# Tuning a minibinder against a DUF1835 protein

The target is a DUF1835 domain-containing protein from Levilactobacillus, and the sequence used here may cover only one of its domains. The site in question spans loops, strands and helices in the C-terminal half of that sequence.

Target: MDITFNTAFAEQLQAAGHAVLALPLALQVGNLERLTDPQDAFWTWQGGESAGQGFQRSQDRVRQLKKVIATGDTLTVWVSATADDQLGYWWLCVLLGAAPNRLTQVTVPLMGPGPTPGTWQTWAHLGEVVLPVERTSRRDIALTERTAAGVAWSGMVRAASALRVLLNGNLVAVPVTFYDNLLHAQQRPSRSAQQIAEATWLSLPSGPPIWWYEWRLAMLR

Starting minibinder: MLVLEIDGEEVEVLPQGNFARLSFRYEGHLVKGIILIDPDYDDDQIYEAVKRYVREFREEAEAYR

Co-folded model of the target and the binder:
């Protein structure tokens, strides 16, 4: 069973004939302690739906994962160098616990050919990746590494931060102001808050969703 | 502006608070990117972050050949 943390990428794997379970959450933002509270605003942030619907959808995905774990099947987790994917991987390791399933990891690239022939660019987000699936490397994840990922998850939850980012391969809890300089760099007299948020979102291979940037810009006013 | 040498290639780097803009050449083509950094990074920490990015780019580019 293949595991992803991005819905659009999951669709690409399914189109290529993979059995895929997607666990899409914006884990980079919001208080992770609130994942278990069905009434918390964390769930509203996850898709603009009511908190109860977001929570229920997440619980349905976790129930599906537990059924797959119970079969004893190998899990293959597809992870990019993004905060959401790395956090999703840590969370998956907690959900696995000591289960005997083999866990393998595939690294998903964030870069590829640009729109002009002979150019290269960082893609705006993981969902735009056209993956050469047969050329990706696989790595077995030992139980000691799974345990360490679970401890790292618990540490990030206890930090109770509103934002975390991937800095040079390391997940770090950061102040909510972390993206403010990049948001200011996108400001123009003719741009709305939505346009600034979209430009910021497009300028990075990954990051908070556009609605988070809009929220942050409103708080800076 | 920093000009770094990564595996024999020049990489131009402009640190701007929590991010840095970079550009370098790969097989004769210009590559531009943005990386996240800590504003307190010294030049050696910026060098290591840029080196990681450039090497990861090159490994990923092999998959599209």
């Amino acid at each position: 069973m293949d595991i992803t943390f991005n819905t659009a990428f999951a669709e690409q794997l399914q189109a290529a004939g993979h059995a895929v379970l997607a666990l899409p959450l914006a884990l980079q933002v919001g208080n992770l302690e609130r994942l278990t509270d069905p009434q918390d605003a964390f769930w509203t942030w996850q898709g603009g739906e009511s908190a109860g619907q977001g929570f229920q959808r997440s619980q349905d995905r976790v129930r599906q994962l537990k059924k797959v774990i119970a079969t004893g099947d190998t899990l293959t987790v597809w992870v990019s160098a993004t905060a959401d994917d790395q956090l999703g991987y840590w969370w998956l390791c907690v959900l696995l616990g000591a289960a005997p399933n083999r866990l393998t990891q595939v690294t998903v690239p964030l870069m590829g050919p640009g729109p002009t022939p002979g150019t290269w660019q960082t893609w705006a987000h993981l969902g735009e990746v056209v993956l050469p699936v047969e050329r990706t490397s696989r790595r077995d994840i030992a139980l000691t590494e799974r345990t360490a990922a679970g401890v790292a998850w618990s540490g990030m939850v206890r930090a109770a931060s509103a934002l975390r980012v991937l800095l040079n391969g390391n997940l770090v809890a950061v102040p909510v102001t972390f993206y403010d300089n990049l948001l200011h760099a996108q400001q123009r007299p003719s741009r709305s808050a939505q346009q600034i948020a979209e430009a910021t979102w497009l300028s990075l291979p990954s990051g908070p969703p556009i609605w988070w940037y809009e929220w942050r810009l409103a708080m800076l006013r | 502006m920093l000009v770094l040498e990564i595996d024999g290639e020049e990489v131009e780097v402009l640190p701007q608070g929590n991010f840095a803009r970079l550009s370098f050449r790969y097989e004769g083509h210009l590559v531009k990117g943005i990386i996240l950094i800590d504003p307190d990074y010294d030049d050696d920490q910026i060098y290591e972050a840029v080196k990681r990015y450039v090497r990861e780019f090159r490994e990923e580019a092999e998959a599209y050949r």

Every structure and outcome below is a computed prediction, and none comes from an assay.

The 65-residue binder begins without a reliable pose on the target. At each step, a script makes substitutions in the best design so far, the incumbent, and the variant is compared with it. Residues numbered up to 65 here are the binder's, and those above 100 are the target's.

## Step 1: N18R and I37G

In the N18R/I37G variant, predicted recognition of the target is poorer than in the starting design. Both substitutions fall in loops, one adding a long, positively charged side chain and the other removing a branched hydrophobic one. Neither design docks convincingly, so there are no contacts to explain the difference. The start remains the incumbent.

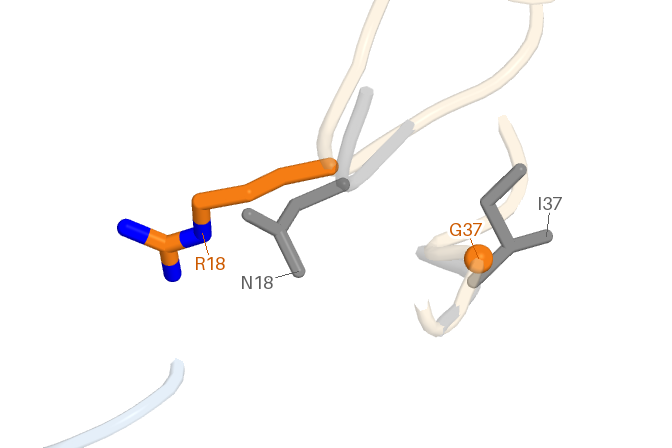
N18R and I37G, with the old binder laid onto the new pose, old side chains in gray and new ones in orange; target residues, blue in the close-ups, are too distant to be drawn here. Only one of the repeated predictions is pictured each time, with dashes for its possible hydrogen bonds; the text counts only contacts that most of the models share.

## Step 2: I34T and L36I

The I34T/L36I pair is predicted to lower affinity. On the binder's fourth strand, threonine makes position 34 smaller and more polar, while isoleucine moves the branch at 36 closer to the backbone. The pose is still too uncertain to say why this hurts, and both substitutions are dropped.

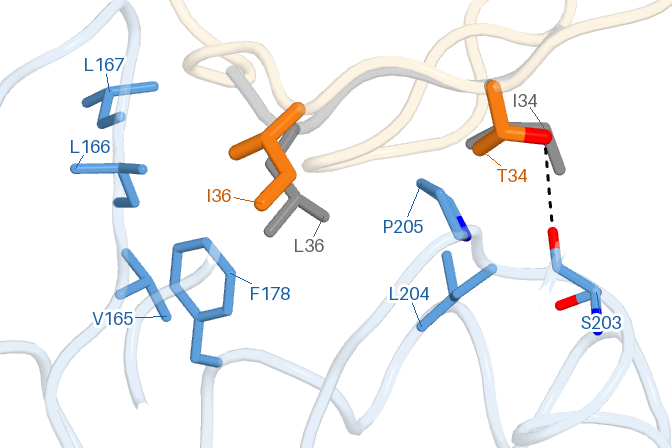
I34T and L36I, with target residues including V165, L167, F178 and L204.

## Step 3: A63F and Y64W

What A63F and Y64W produce together is tighter predicted binding. The binder now has a well-defined pose, with these two residues at the end of its helix lying against the target's loops. F63 packs against P109, L131, P132, R135 and T136. W64 covers G112, P113, W120, W123 and the stretch from V129 to P132, and hydrogen-bonds to the backbone of M111.

Broad aromatic rings suit a surface rich in proline and other hydrophobic residues, which probably explains the gain, though the credit cannot be divided between the two. This variant becomes the incumbent.

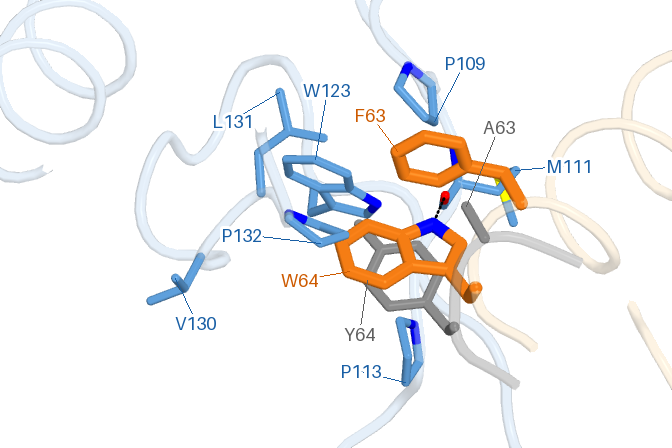
A63F and Y64W, with target residues including P109, M111, P113, W123, L131 and P132.

## Step 4: N18V

When N18V is applied, the modelled hold on the target weakens sharply. In the incumbent, N18 sits in a loop and rests against the target's F178. With valine there, the whole binder loses its well-defined pose.

A hydrophobic residue might seem a natural partner for phenylalanine, but asparagine can adopt backbone conformations that valine tolerates poorly. The loop's shape may therefore depend on it, which would also fit the decline with N18R in step 1. N18 stays.

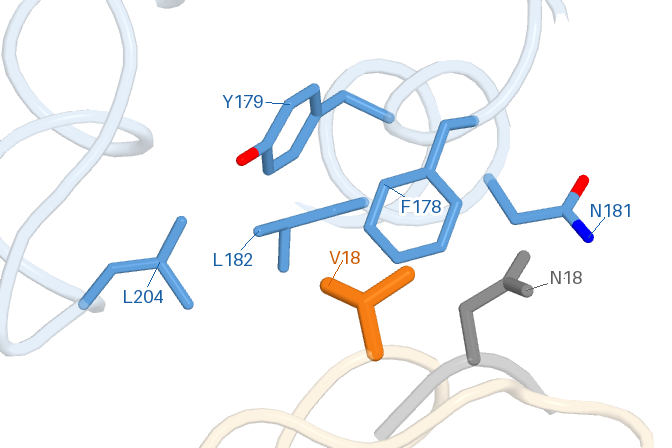
N18V, with the target's F178, Y179, N181, L182 and L204.

## Step 5: E60D

With E60D, the binder is predicted to bind much more tightly. The substitution keeps the negative charge and shortens this helix side chain by one methylene. Both acids hydrogen-bond to the backbone of the target's L110 and M111, but the packing shifts from P109 and L110 to P109 and M111. Elsewhere, the binder's R52 gains contact with G169, and its W64 with P109.

A plausible reading is that the shorter, less flexible aspartate makes the same hydrogen bonds while letting the helix settle more snugly. D60 is carried forward.

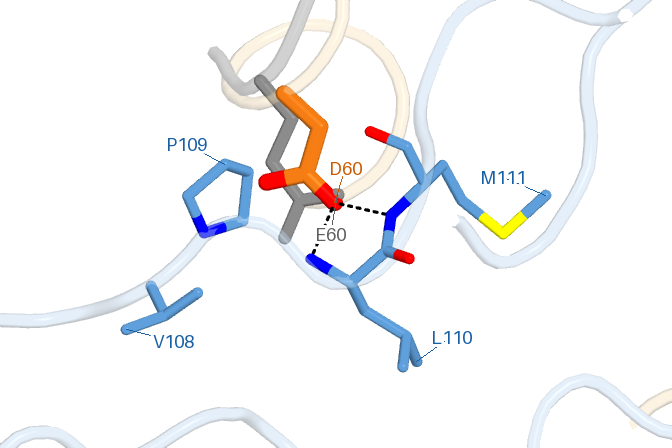
E60D, with the target's V108, P109, L110 and M111.

## Step 6: F19Y and Y41W

For F19Y with Y41W, the prediction is tighter binding. On the third strand, Y19 packs against the target's N181 and L182, just as phenylalanine does. In the loop before the helix, Y41 only grazes L167 and N168, whereas W41 lies firmly against them. The binder's Y26 also picks up contact with W120.

The larger indole ring seems to close a gap, making it the more visible explanation, but the two substitutions are never tested apart. Both join the incumbent.

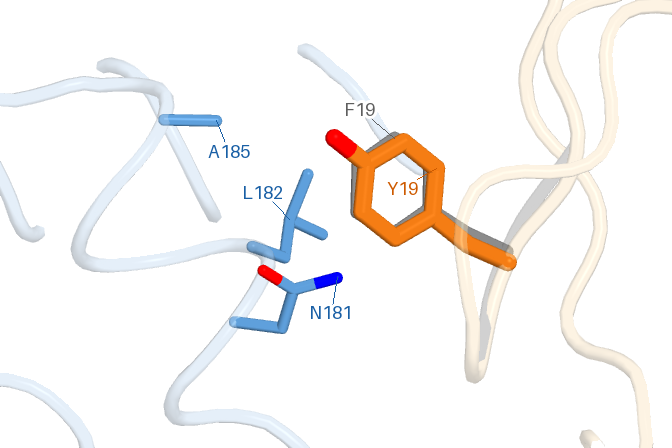
F19Y, with the target's N181, L182 and A185.

## Step 7: E48A and R65K

In the E48A/R65K variant, predicted recognition is about equal to the incumbent's. Position 48, on the helix, only brushes the target's N168 as either glutamate or alanine. The terminal residue 65 keeps its hydrogen bond to the target's R135, which it makes through its own backbone. Neither side chain appears to do much at the interface, and the incumbent stands.

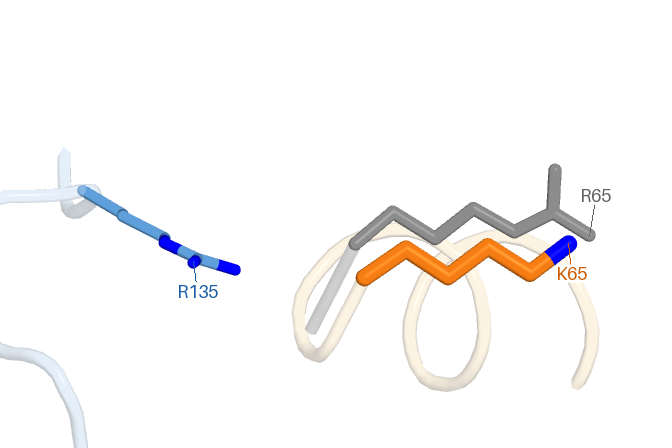
R65K, with the target's R135.

## Step 8: D60E and F63E

The D60E/F63E pair is predicted to lower affinity severely. E60 forms a salt bridge with the target's R135 but no longer hydrogen-bonds to the backbone of L110 and M111. E63 still touches R135, yet gives up the ring's packing against P109, L131, P132 and T136. Farther away, the binder's L36 loses V165 and Y179, and its W41 loses N168, although Y53 gains M111.

A salt bridge looks like poor compensation for hydrophobic packing and backbone hydrogen bonds. Step 5 already favors aspartate at 60, so both substitutions may contribute. Neither is kept.

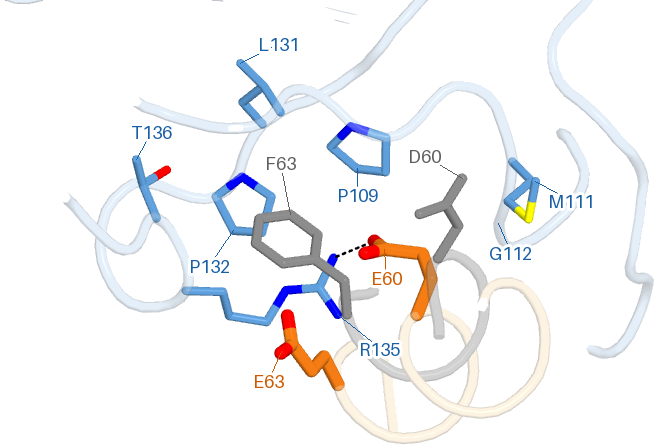
D60E and F63E, with target residues including P109, M111, L131, P132 and R135.

## Step 9: L36Y and A49S

What L36Y and A49S yield is weaker predicted binding. The binder's L36 fits against the target's V165, F178 and Y179. Tyrosine keeps the two aromatic partners, reaches L204, and hydrogen-bonds to Y179 and the backbone of S206, but it loses V165. On the helix, S49 touches N168 as alanine does, while the binder's W41 loses that contact.

The new hydrogen bonds do not deliver a net gain, perhaps because the longer ring fits less well than leucine. Serine could also cost some helix stability. The incumbent is unchanged.

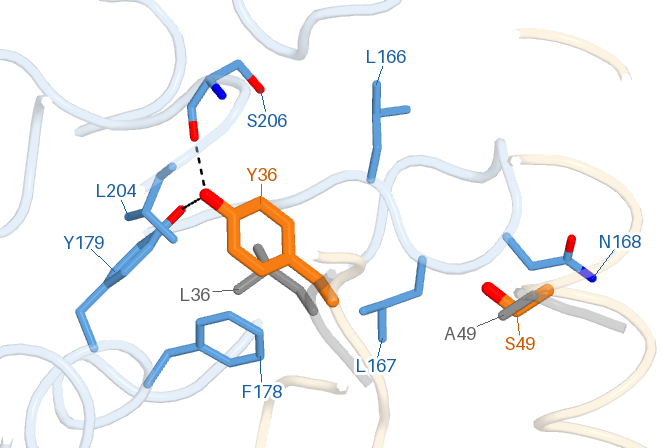
L36Y and A49S, with target residues including N168, F178, Y179, L204 and S206.

## Step 10: Y19E and I37G

When Y19E and I37G are applied, predicted binding weakens drastically. E19 only skims the target's N181 and L182, where tyrosine makes solid contact. Position 37 is marginal to L167 and F178 both before and after. Yet other binder residues let go as well: N18 loses F178, L36 loses V165, and W41 loses L167.

Losing the ring may remove one support, while glycine may loosen the loop between L36 and W41. I37G also features in the decline at step 1, but is never tested alone. Both substitutions are discarded.

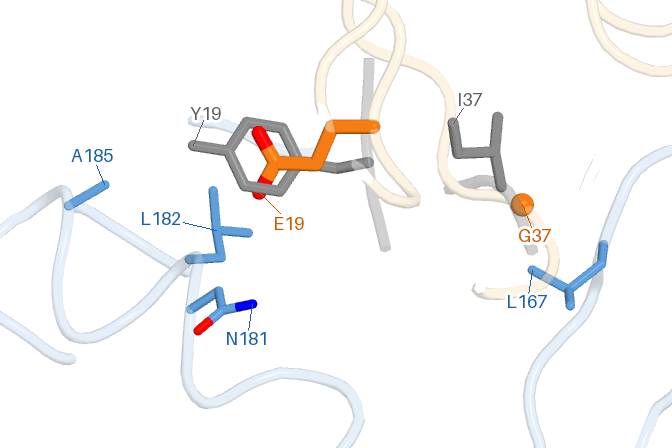
Y19E and I37G, with the target's L167, N181, L182 and A185.

## Step 11: A49H and F63H

With A49H and F63H, the binder is expected to bind less tightly. H49 keeps alanine's contact with the target's N168 and adds a hydrogen bond to its backbone. H63, however, retains only P109, losing L131, P132, R135 and T136. New contacts from the binder's I34 to L182 and from W64 to L126 do not make up the difference.

As in step 8, a more polar replacement for F63 accompanies a decline, suggesting that this patch needs a ring that is hydrophobic as well as flat. The incumbent stays.

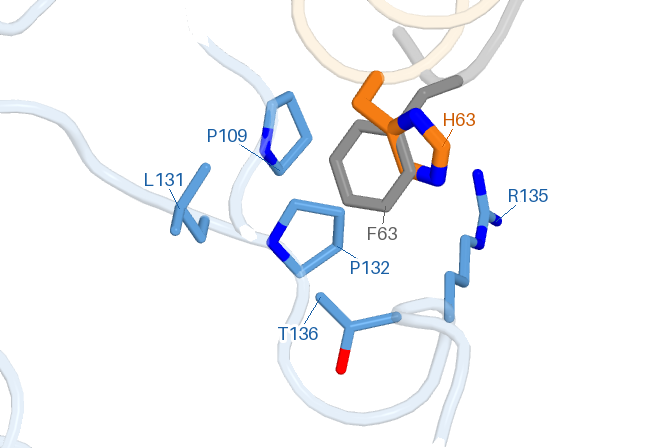
F63H, with the target's P109, L131, P132, R135 and T136.

## Step 12: H29M and R65D

As for H29M with R65D, the variant is predicted to bind about as well as the incumbent. Methionine at strand position 29 loosens the contact with the target's G118, while the binder's W64 gains contact with W120. D65 preserves the backbone hydrogen bond to R135. That even a charge reversal passes with little effect supports the idea that this side chain hardly matters. Neither substitution is adopted.

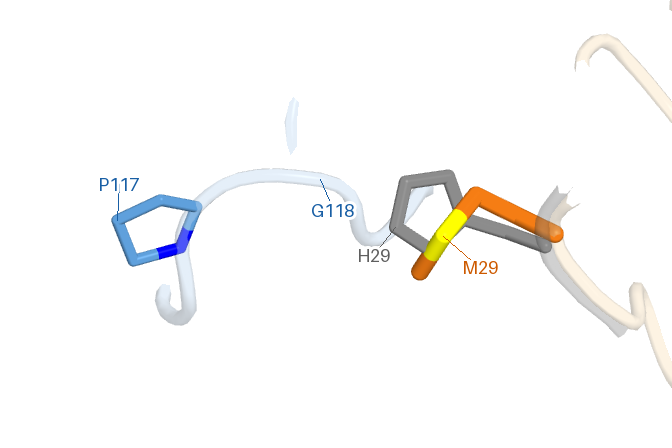
H29M, with the target's P117 and G118.

## Step 13: G17H and L36Y

In the G17H/L36Y variant, predicted recognition is poorer than the incumbent's. Loop position 17 stays at the fringe of the target's N181. Y36 again trades V165 for L204 and hydrogen-bonds to the backbone of S206, this time without the hydrogen bond to Y179.

Tyrosine at 36 has now fared worse with two different partners, which makes it the likelier cause, although replacing a loop glycine could carry its own cost. The incumbent holds.

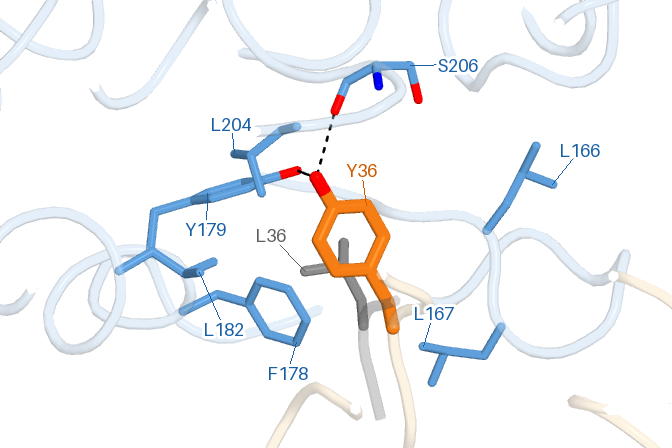
L36Y, with target residues including F178, Y179, L204 and S206.

## Step 14: A61L

A61L is predicted to leave affinity roughly as it is. On the helix, A61 touches the target's W120, and leucine extends that contact to M111 and G112. There is evidently room for a larger side chain, but the contacts do not show why filling it brings no clear benefit. Alanine stays.

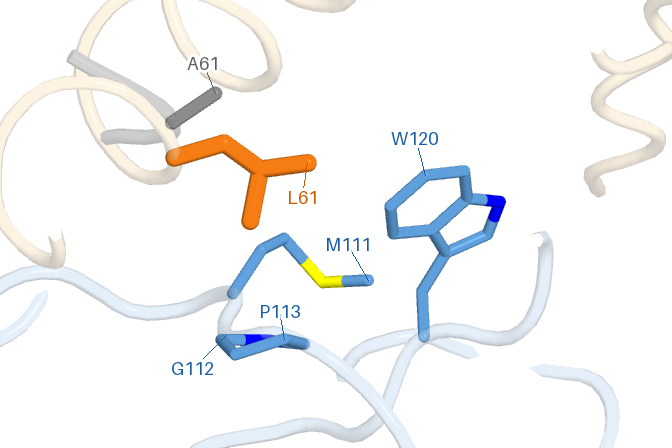
A61L, with the target's M111, G112, P113 and W120.

## Step 15: E48Q and A61L

What E48Q and A61L produce is essentially unaltered predicted binding. Q48 remains at the edge of the target's N168, while L61 lies against G112, P113 and W120. Since A61L alone makes little difference, the charge at 48 seems dispensable, in line with step 7. The incumbent is retained.

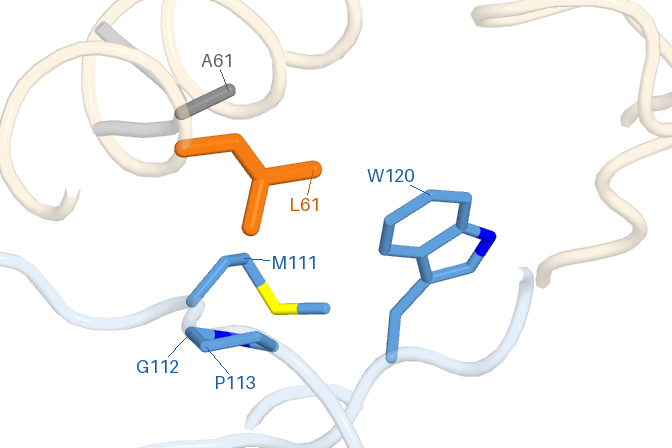
A61L, with the target's M111, G112, P113 and W120.

## What this target wants from a binder

The best design is the one from step 6, carrying F19Y, Y41W, E60D, A63F and Y64W. It has a well-defined modelled interface and is predicted to bind far better than the start.

Final minibinder: MLVLEIDGEEVEVLPQGNYARLSFRYEGHLVKGIILIDPDWDDDQIYEAVKRYVREFREDAEFWR

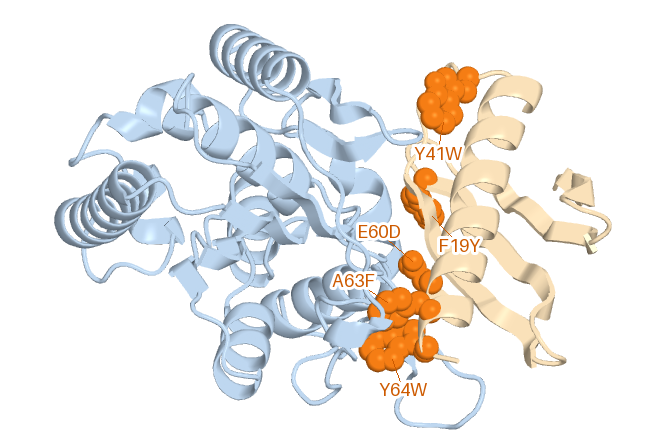
The final complex, with the target in pale blue, the binder in pale orange and the side chains that differ from the start as orange spheres.

The predictions favor large hydrophobic rings at the end of the binder's helix, F63 and W64, laid across the target's loops around P109, P113, L131 and P132. Beside them, they favor the short acid D60, hydrogen-bonded to the backbone of L110 and M111. The binder's F57 adds packing against M111 and W120, though it is never varied.

Across the rest of the site, they favor asparagine at 18 against the target's F178, an aromatic at 19 against N181 and L182, and leucine at 36 against V165, F178 and Y179. Tryptophan at 41 supplies the reach to L167 and N168. Binder positions 29, 48, 61 and 65 tolerate the substitutions tried.

The clearest things to avoid are valine at 18 and glutamate at 60. Polar residues at 63, glutamate at 19, tyrosine at 36 and glycine at 37 are also suspect, though each is tested only alongside another substitution. In these models, an added hydrogen bond or salt bridge does not rescue a variant that gives up well-fitted packing.